How do you grip a greasy patch that has charges around its edge? This site, on a Roadblock/LAMTOR2 domain-containing protein from Nitrososphaerota, offers a helical surface rich in methionine, with acidic, basic and polar groups close by. A partner has to cover the hydrocarbon while compensating any polar group it takes away from water.

Target sequence: MSLRLDHVGLCNSIISINKNIQSIALINRQGRAVEKVSRPGFTNQFPDYMSEMFFMQCVLQVSMGGDFDEHFGPINYYVSKRDSLTMLTFPMDDHIILVTINKNASPISLARKIVNTINDCQKQSHDA

Starting minibinder, 63 residues: EDAEDLFKMFRSQYSEEELNSMTSDQFRRKFYKFLKKYFKHHGHHHHKLYKAVEKIFDDEDDQ

In silico complex, binder last:
Amino acid sequence: MSLRLDHVGLCNSIISINKNIQSIALINRQGRAVEKVSRPGFTNQFPDYMSEMFFMQCVLQVSMGGDFDEHFGPINYYVSKRDSLTMLTFPMDDHIILVTINKNASPISLARKIVNTINDCQKQSHDA
Amino acid sequence: EDAEDLFKMFRSQYSEEELNSMTSDQFRRKFYKFLKKYFKHHGHHHHKLYKAVEKIFDDEDDQ
Repeated sequence: MSLRLDHVGLCNSIISINKNIQSIALINRQGRAVEKVSRPGFTNQFPDYMSEMFFMQCVLQVSMGGDFDEHFGPINYYVSKRDSLTMLTFPMDDHIILVTINKNASPISLARKIVNTINDCQKQSHDA
Repeated sequence: EDAEDLFKMFRSQYSEEELNSMTSDQFRRKFYKFLKKYFKHHGHHHHKLYKAVEKIFDDEDDQ
């Protein structure tokens, strides 16, 4: 019925933006990853339960953050900056994109580029 | 009180060996059962958090 966004293509477009992007996970609204892409050499292995907890927390953040969308518009992204890494969260209608970047990378400039890439890929899905 | 506290309480019920041996489906089922028990005992706290948690699980585990 409706056209589906090309998940693999989107993730590959995002990781190509900048060498400081280390990993991407596209998760559905139930916290399950439907696509993952990592830069070669990235080794961030967690037990399954830690990944489940992390994805659920991200879904909860997005689900609970929309109360003011009607007044202020939708949230474009969240930034979680930790000592060892930075995580960017991009809500979409049916999915959430989680992007890990190097701790020393500039999160704001990368987030703008990623939002533009997401928007461009969504436009291409509809127009193509 | 918030989602991080619930995850900490759930995790404290298991050894690290037990947690590491769980599949994703096992973890989700056990965590959902824990949440239902928790909110049943604290029923006057039916908050936005509980409803958001229910959305995560209702379509997958109750089919």

All structures and binding effects here are computed predictions, not experimental measurements. Each trial applies mutations to the running best, which at first is the starting design. Mutated residues always belong to the binder.

## Trial 1

Binder Phe7 lies against target Met53, Met56, Gln57 and Leu60, and binder Phe27 against target Tyr49, Glu52, Met53 and Met56. Following Phe7 to Ile and Phe27 to Gly, how does binding compare with the running best?

It is predicted to be far worse, with no reliable bound structure. Removing both rings probably uncovers the methionines.

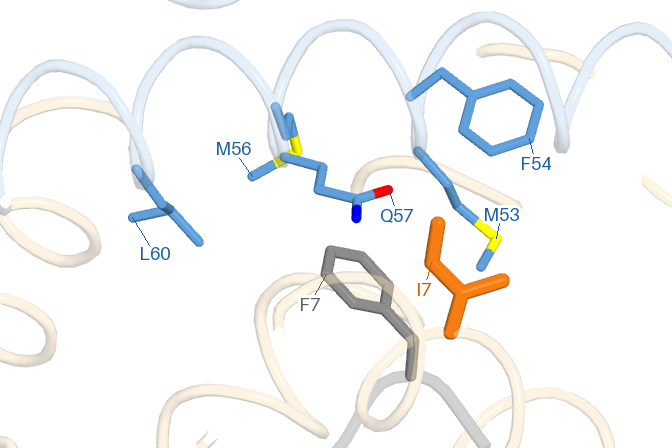
Phe7 to Ile near target Met53, Met56 and Leu60, with the old side chain gray, the new one orange and target residues blue. These views use one predicted model apiece and draw its polar contacts as dashes; the text counts only contacts that most of the models share.

## Trial 2

Binder Leu19 touches target Tyr49. Binder Arg28 forms a salt bridge with target Glu52 and a hydrogen bond to the target's Gln30 backbone. Where do Leu19 to Glu and Arg28 to Glu land the design?

Far below the running best in the prediction, with its placement uncertain. Added acids may repel target Glu52 and sacrifice hydrophobic contact.

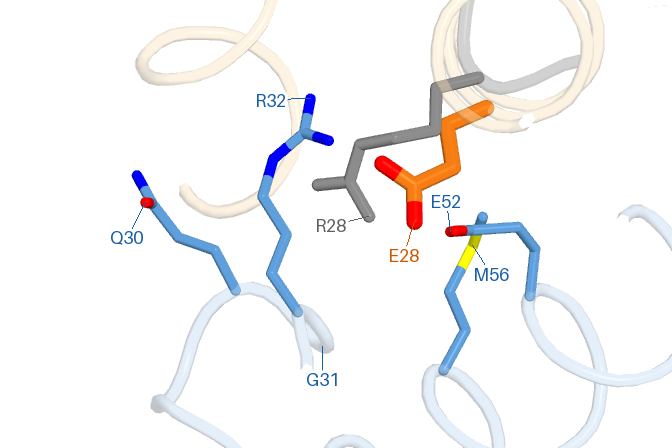
Arg28 to Glu, overlaid on the earlier pose, near target Gln30, Arg32 and Glu52.

## Trial 3

Besides Phe7 on the methionine patch, the binder has Ser24 hydrogen-bonded to target Glu52 and Asp59 against target Gln30. Do Phe7 to Leu, Ser24 to Ala and Asp59 to Arg weaken or strengthen the association?

They weaken the predicted association, and no dependable complex emerges. Leucine may cover less than the ring, though any of these mutations could be responsible.

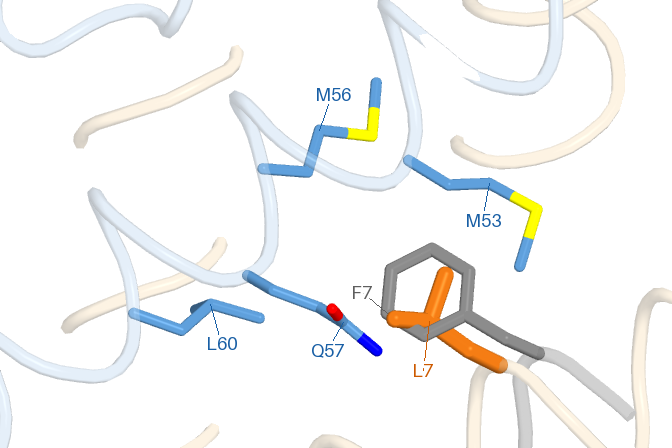
Phe7 to Leu beside target Met53, Met56, Gln57 and Leu60.

## Trial 4

Binder Asn20 touches target Pro47, and binder Asp25 pairs with target Arg32. How does binding compare after Asn20 to Trp and Asp25 to Trp, with Phe7 to Thr on the methionine patch?

Modelled binding is worse, and the new contacts are unclear. Giving up the phenyl ring and a salt bridge is a plausible cause.

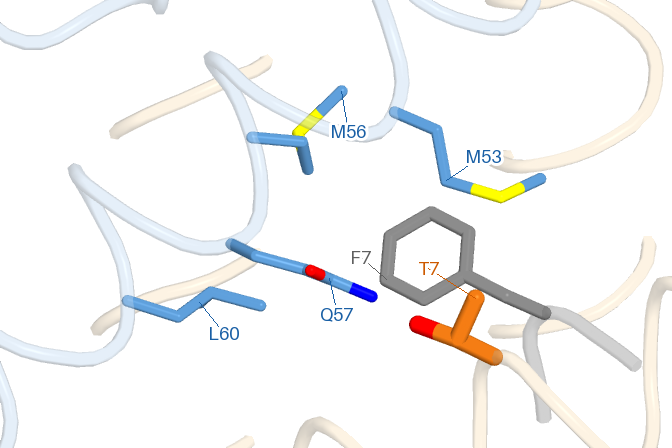
Phe7 to Thr beside target Met53, Met56, Gln57 and Leu60.

## Trial 5

Binder Leu19, Asp25 and Phe31 meet target Tyr49, Arg32 and Met56, respectively. Where does a variant with Leu19 to Ile, Asp25 to Trp and Phe31 to Trp land?

Its predicted binding falls far below the running best. There is no trustworthy structure, but the tryptophans may crowd the interface while removing a charge pair.

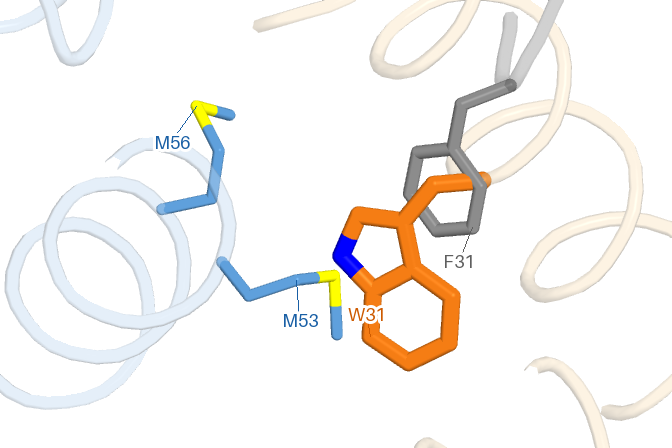
Phe31 to Trp near target Met53 and Met56.

## Trial 6

Binder Arg11 rests on target Met53, while binder Asn20 and Arg28 meet target Pro47 and Glu52. Do Arg11 to Phe, Asn20 to Ile and Arg28 to His weaken or strengthen binding?

They are expected to weaken it, and the binder's position is unresolved. Histidine, shorter and mostly neutral, probably cannot replace arginine's salt bridge.

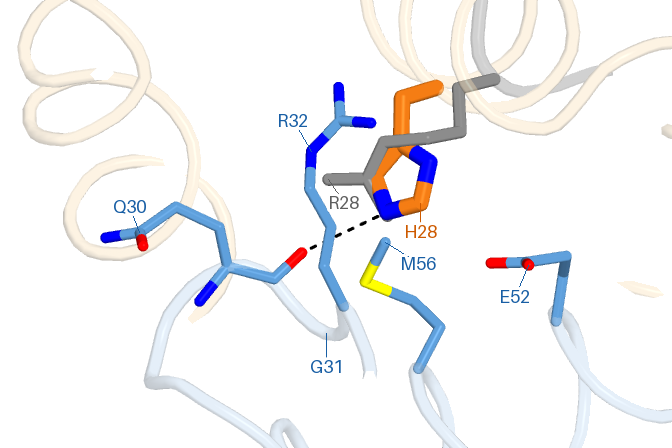
Arg28 to His near target Gln30, Arg32 and Glu52.

## Trial 7

Binder Glu4 has no lasting target contact, whereas binder Glu60, in a loop, pairs with target Arg32. How does binding compare following Glu4 to Lys and Glu60 to Gln?

Computed binding is worse, without a settled pose. Neutralizing the salt bridge may explain this, although the lysine could contribute.

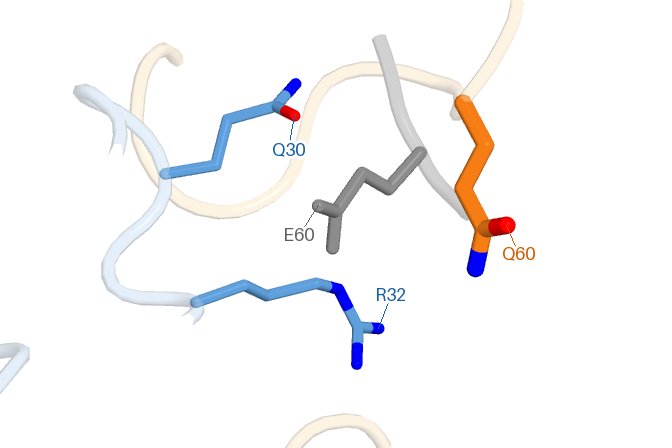
Glu60 to Gln, overlaid on the earlier pose, near target Gln30 and Arg32.

## Trial 8

The starting design is still the running best. Its Ser24 hydrogen-bonds to target Glu52, and its Ile56, in helix 4, sits among target Gln30, Met56, Val59 and Leu60. Where do Ser24 to Gly and Ile56 to Leu place it?

Far higher in predicted binding, so both mutations carry forward. Binder Gly24 only grazes target Asp48 and Glu52, while binder Leu56 keeps isoleucine's partners. The contacts do not explain the gain, though leucine's different branching may suit the helix or the pocket.

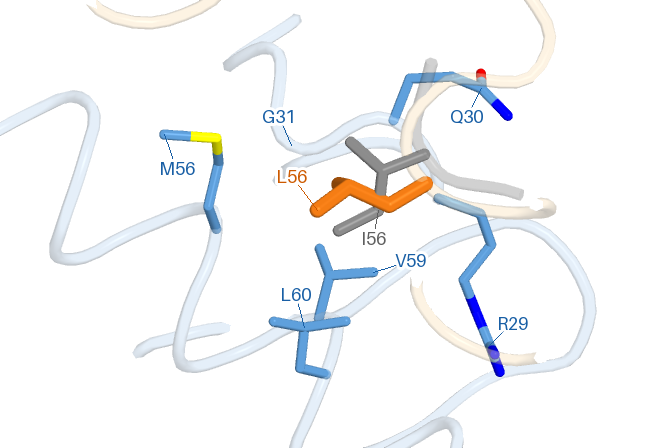
Ile56 to Leu among target Gln30, Met56, Val59 and Leu60.

## Trial 9

Binder Phe27 spans target Tyr49, Glu52, Met53 and Met56, while binder Asn20 and Asp59 touch target Pro47 and Gln30. Do Asn20 to Leu, Phe27 to Pro and Asp59 to Leu weaken or strengthen the association?

They weaken it in the model. Binder Leu20 adds target Tyr49, but binder Pro27 misses both methionines, Leu59 has no steady partner, and Arg28 loses its salt bridge. These losses probably outweigh the new packing, and proline may also disturb helix 3.

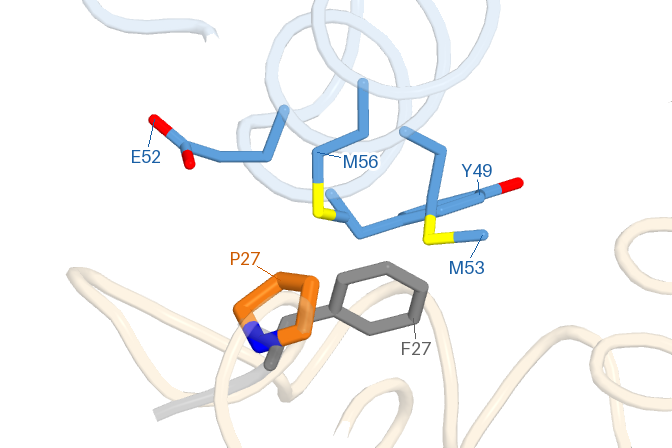
Phe27 to Pro beside target Tyr49, Glu52, Met53 and Met56.

## Trial 10

Binder Leu19 and Arg28 engage target Tyr49 and Glu52, and binder Lys55 brushes target Arg29 and Gln30. How does binding compare after Leu19 to Phe, Arg28 to Trp and Lys55 to His?

It is predicted to be far worse, with no credible docking. Tryptophan plausibly puts bulk where a charge is needed.

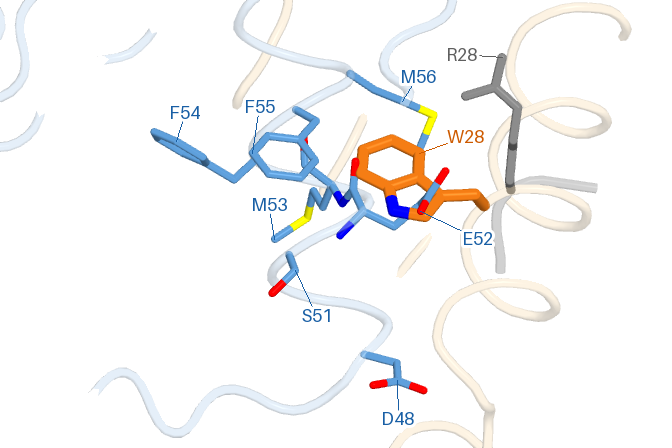
Arg28 to Trp, overlaid on the earlier pose, near target Glu52, Phe55 and Met56.

## Trial 11

Binder Leu56 nestles against target Met56, Val59 and Leu60 and, like binder Asp59, touches target Gln30. Where does the variant with Leu56 to Phe and Asp59 to Lys land?

Far below the running best in computed binding, with its contacts undetermined. The ring may be too large, or lysine may be unwelcome near the target's arginines.

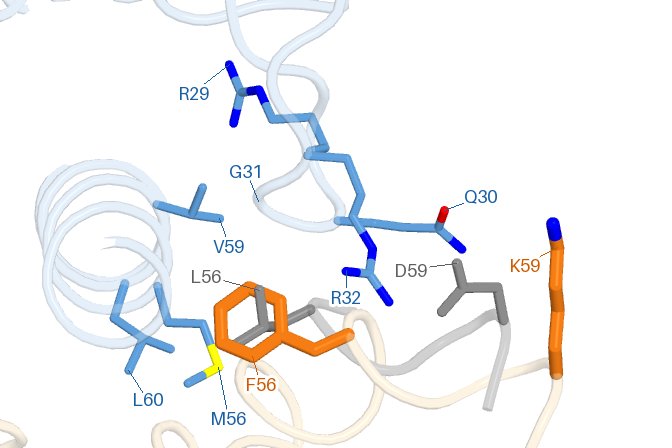
Leu56 to Phe and Asp59 to Lys near target Arg29, Gln30, Arg32 and Met56.

## Trial 12

Binder Arg11, Asn20 and Asp59 touch target Met53, Pro47 and Gln30, respectively. Do Arg11 to Thr, Asn20 to Arg and Asp59 to Gly weaken or strengthen binding?

They strengthen predicted binding and join the running best. Binder Thr11 and Arg20 retain the old partners, Gly59 lets go, and binder Glu16 now meets target Tyr49. Better seating of helix 2 may be the reason, but no single mutation can take the credit.

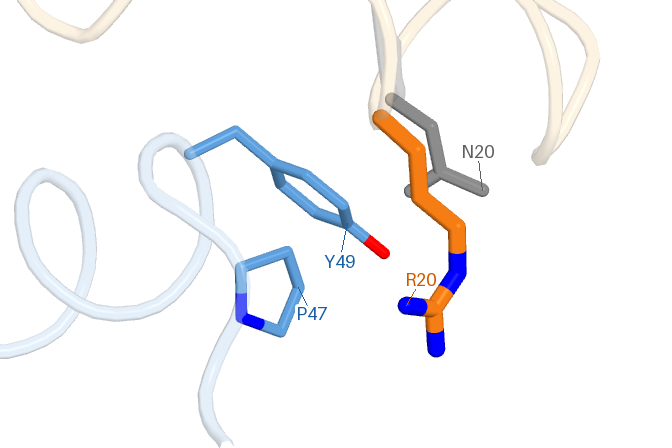
Asn20 to Arg near target Pro47 and Tyr49.

## Trial 13

Binder Ala3 just reaches target Leu60, and binder Arg28 still pairs with target Glu52. Following Ala3 to Phe and Arg28 to Tyr, how does binding compare?

It is modelled as far worse. Binder Phe3 covers target Met53, Met56, Gln57 and Leu60, apparently displacing binder Phe7 from part of that surface. Binder Tyr28 keeps the hydrogen bond to the target's Gln30 backbone but cannot form the salt bridge. Competing rings and lost charge may both matter.

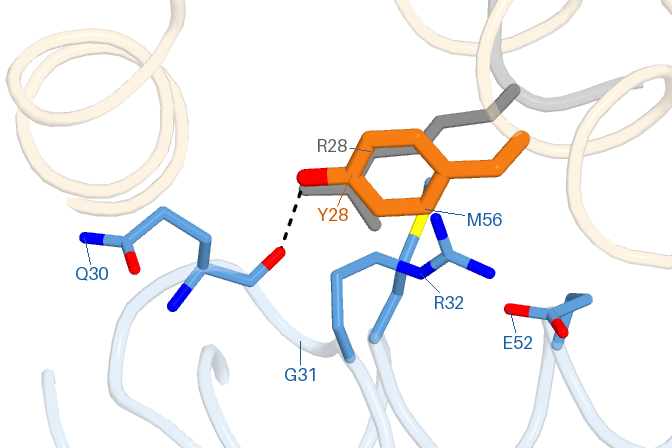
Arg28 to Tyr near target Gln30, Arg32, Glu52 and Met56.

## Trial 14

Binder Phe7 and Leu56 both press on target Met56 and Leu60. Where do Phe7 to Ser and Leu56 to Asn leave the design?

Far below the running best, by prediction. Binder Ser7 and Asn56 hydrogen-bond to target Gln57 and Ser63, respectively, but both abandon target Met56 and Leu60. Hydrogen bonds that water could also supply probably cannot repay the lost burial.

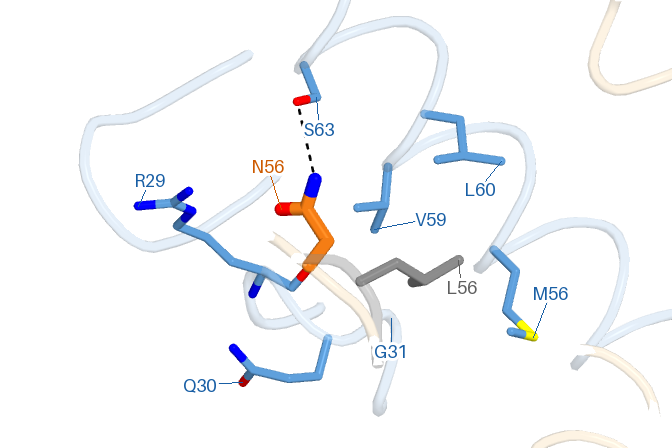
Leu56 to Asn near target Met56, Val59, Leu60 and Ser63.

## Trial 15

Binder Leu19 and Phe27 share target Tyr49, with the ring also reaching the methionines, and binder Ala52 touches target Met64. Do Leu19 to Val, Phe27 to Val and Ala52 to Lys weaken or strengthen the association?

They greatly weaken the predicted association, leaving no reliable geometry. The valines may be too short, and lysine may fit poorly against methionine.

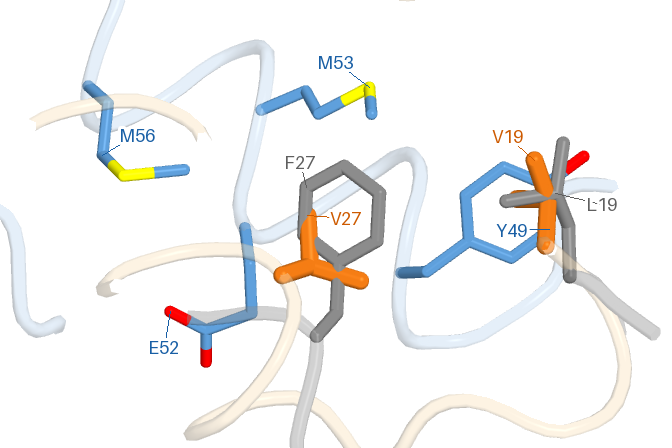
Phe27 to Val and Leu19 to Val near target Tyr49, Glu52, Met53 and Met56.

## Trial 16

Binder Ala3 skims target Leu60, binder Lys55 skims target Arg29 and Gln30, and binder Leu35 has no consistent target contact. How does binding compare after Ala3 to Pro, Leu35 to Ala and Lys55 to Arg?

Predicted binding is better, and all three are kept. Binder Pro3 rests on target Leu60 and Met64, binder Arg55 hydrogen-bonds to target Ser63, and binder Ala35 stays uninvolved. Binder Arg20 and Arg28 gain packing, while Thr11 and Phe31 lose theirs. The benefit may come from extending the interface without dislodging binder Phe7.

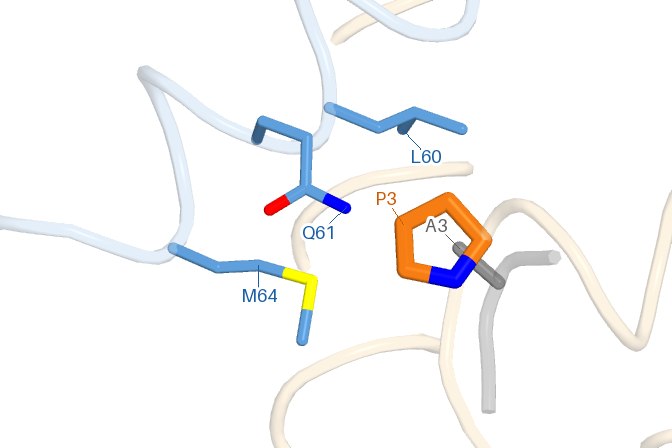
Ala3 to Pro near target Leu60, Gln61 and Met64.

## Trial 17

Binder Arg28, Leu56 and Phe57 all touch target Met56, and the arginine also holds target Glu52 and the Gln30 backbone. Where does a variant with Arg28 to Leu, Leu56 to Phe and Phe57 to Leu land?

Far below the running best in expected binding, with no convincing complex. It probably forfeits arginine's polar bonds and upsets the fit around target Met56.

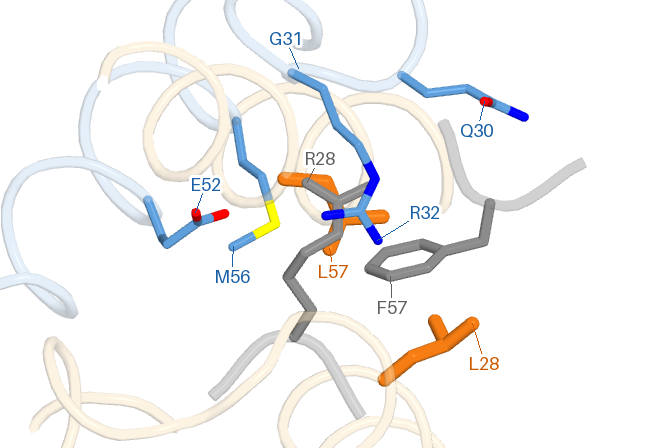
Arg28 to Leu and Phe57 to Leu, overlaid on the earlier pose, near target Gln30, Glu52 and Met56.

## What this target wants

The best design comes from trial 16 and is predicted to bind far better than the start. It carries Ala3 to Pro, Arg11 to Thr, Asn20 to Arg, Ser24 to Gly, Leu35 to Ala, Lys55 to Arg, Ile56 to Leu and Asp59 to Gly.

Final sequence: EDPEDLFKMFTSQYSEEELRSMTGDQFRRKFYKFAKKYFKHHGHHHHKLYKAVERLFDGEDDQ

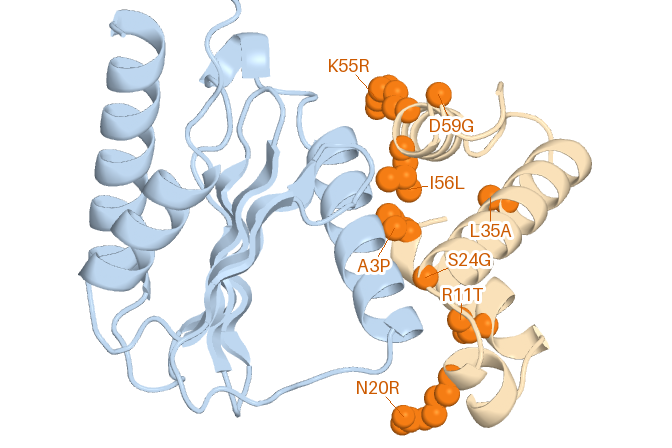
The final complex, with the target pale blue, the binder pale orange and side chains that differ from the start as orange spheres.

The predictions favor a fitted hydrophobic center: binder Phe7, Phe27, Leu56 and Phe57 together covering target Met53, Met56, Val59 and Leu60. On either side, binder Leu19 meets target Tyr49, and compact binder Pro3 and Ala52 meet target Met64.

At the rim, they favor binder Arg28 linking target Glu52 and the Gln30 backbone, binder Asp25 and Glu60 pairing with target Arg32, and binder Lys48 and Arg55 reaching target Asp67 and Ser63.

Because the mutations come in groups, each preference is an inference. Still, every variant that replaces binder Phe7, Leu19, Phe27 or Arg28 has poorer predicted binding. The predictions argue against shrinking the central rings, removing rim salt bridges, or putting an aromatic or polar side chain at binder position 56.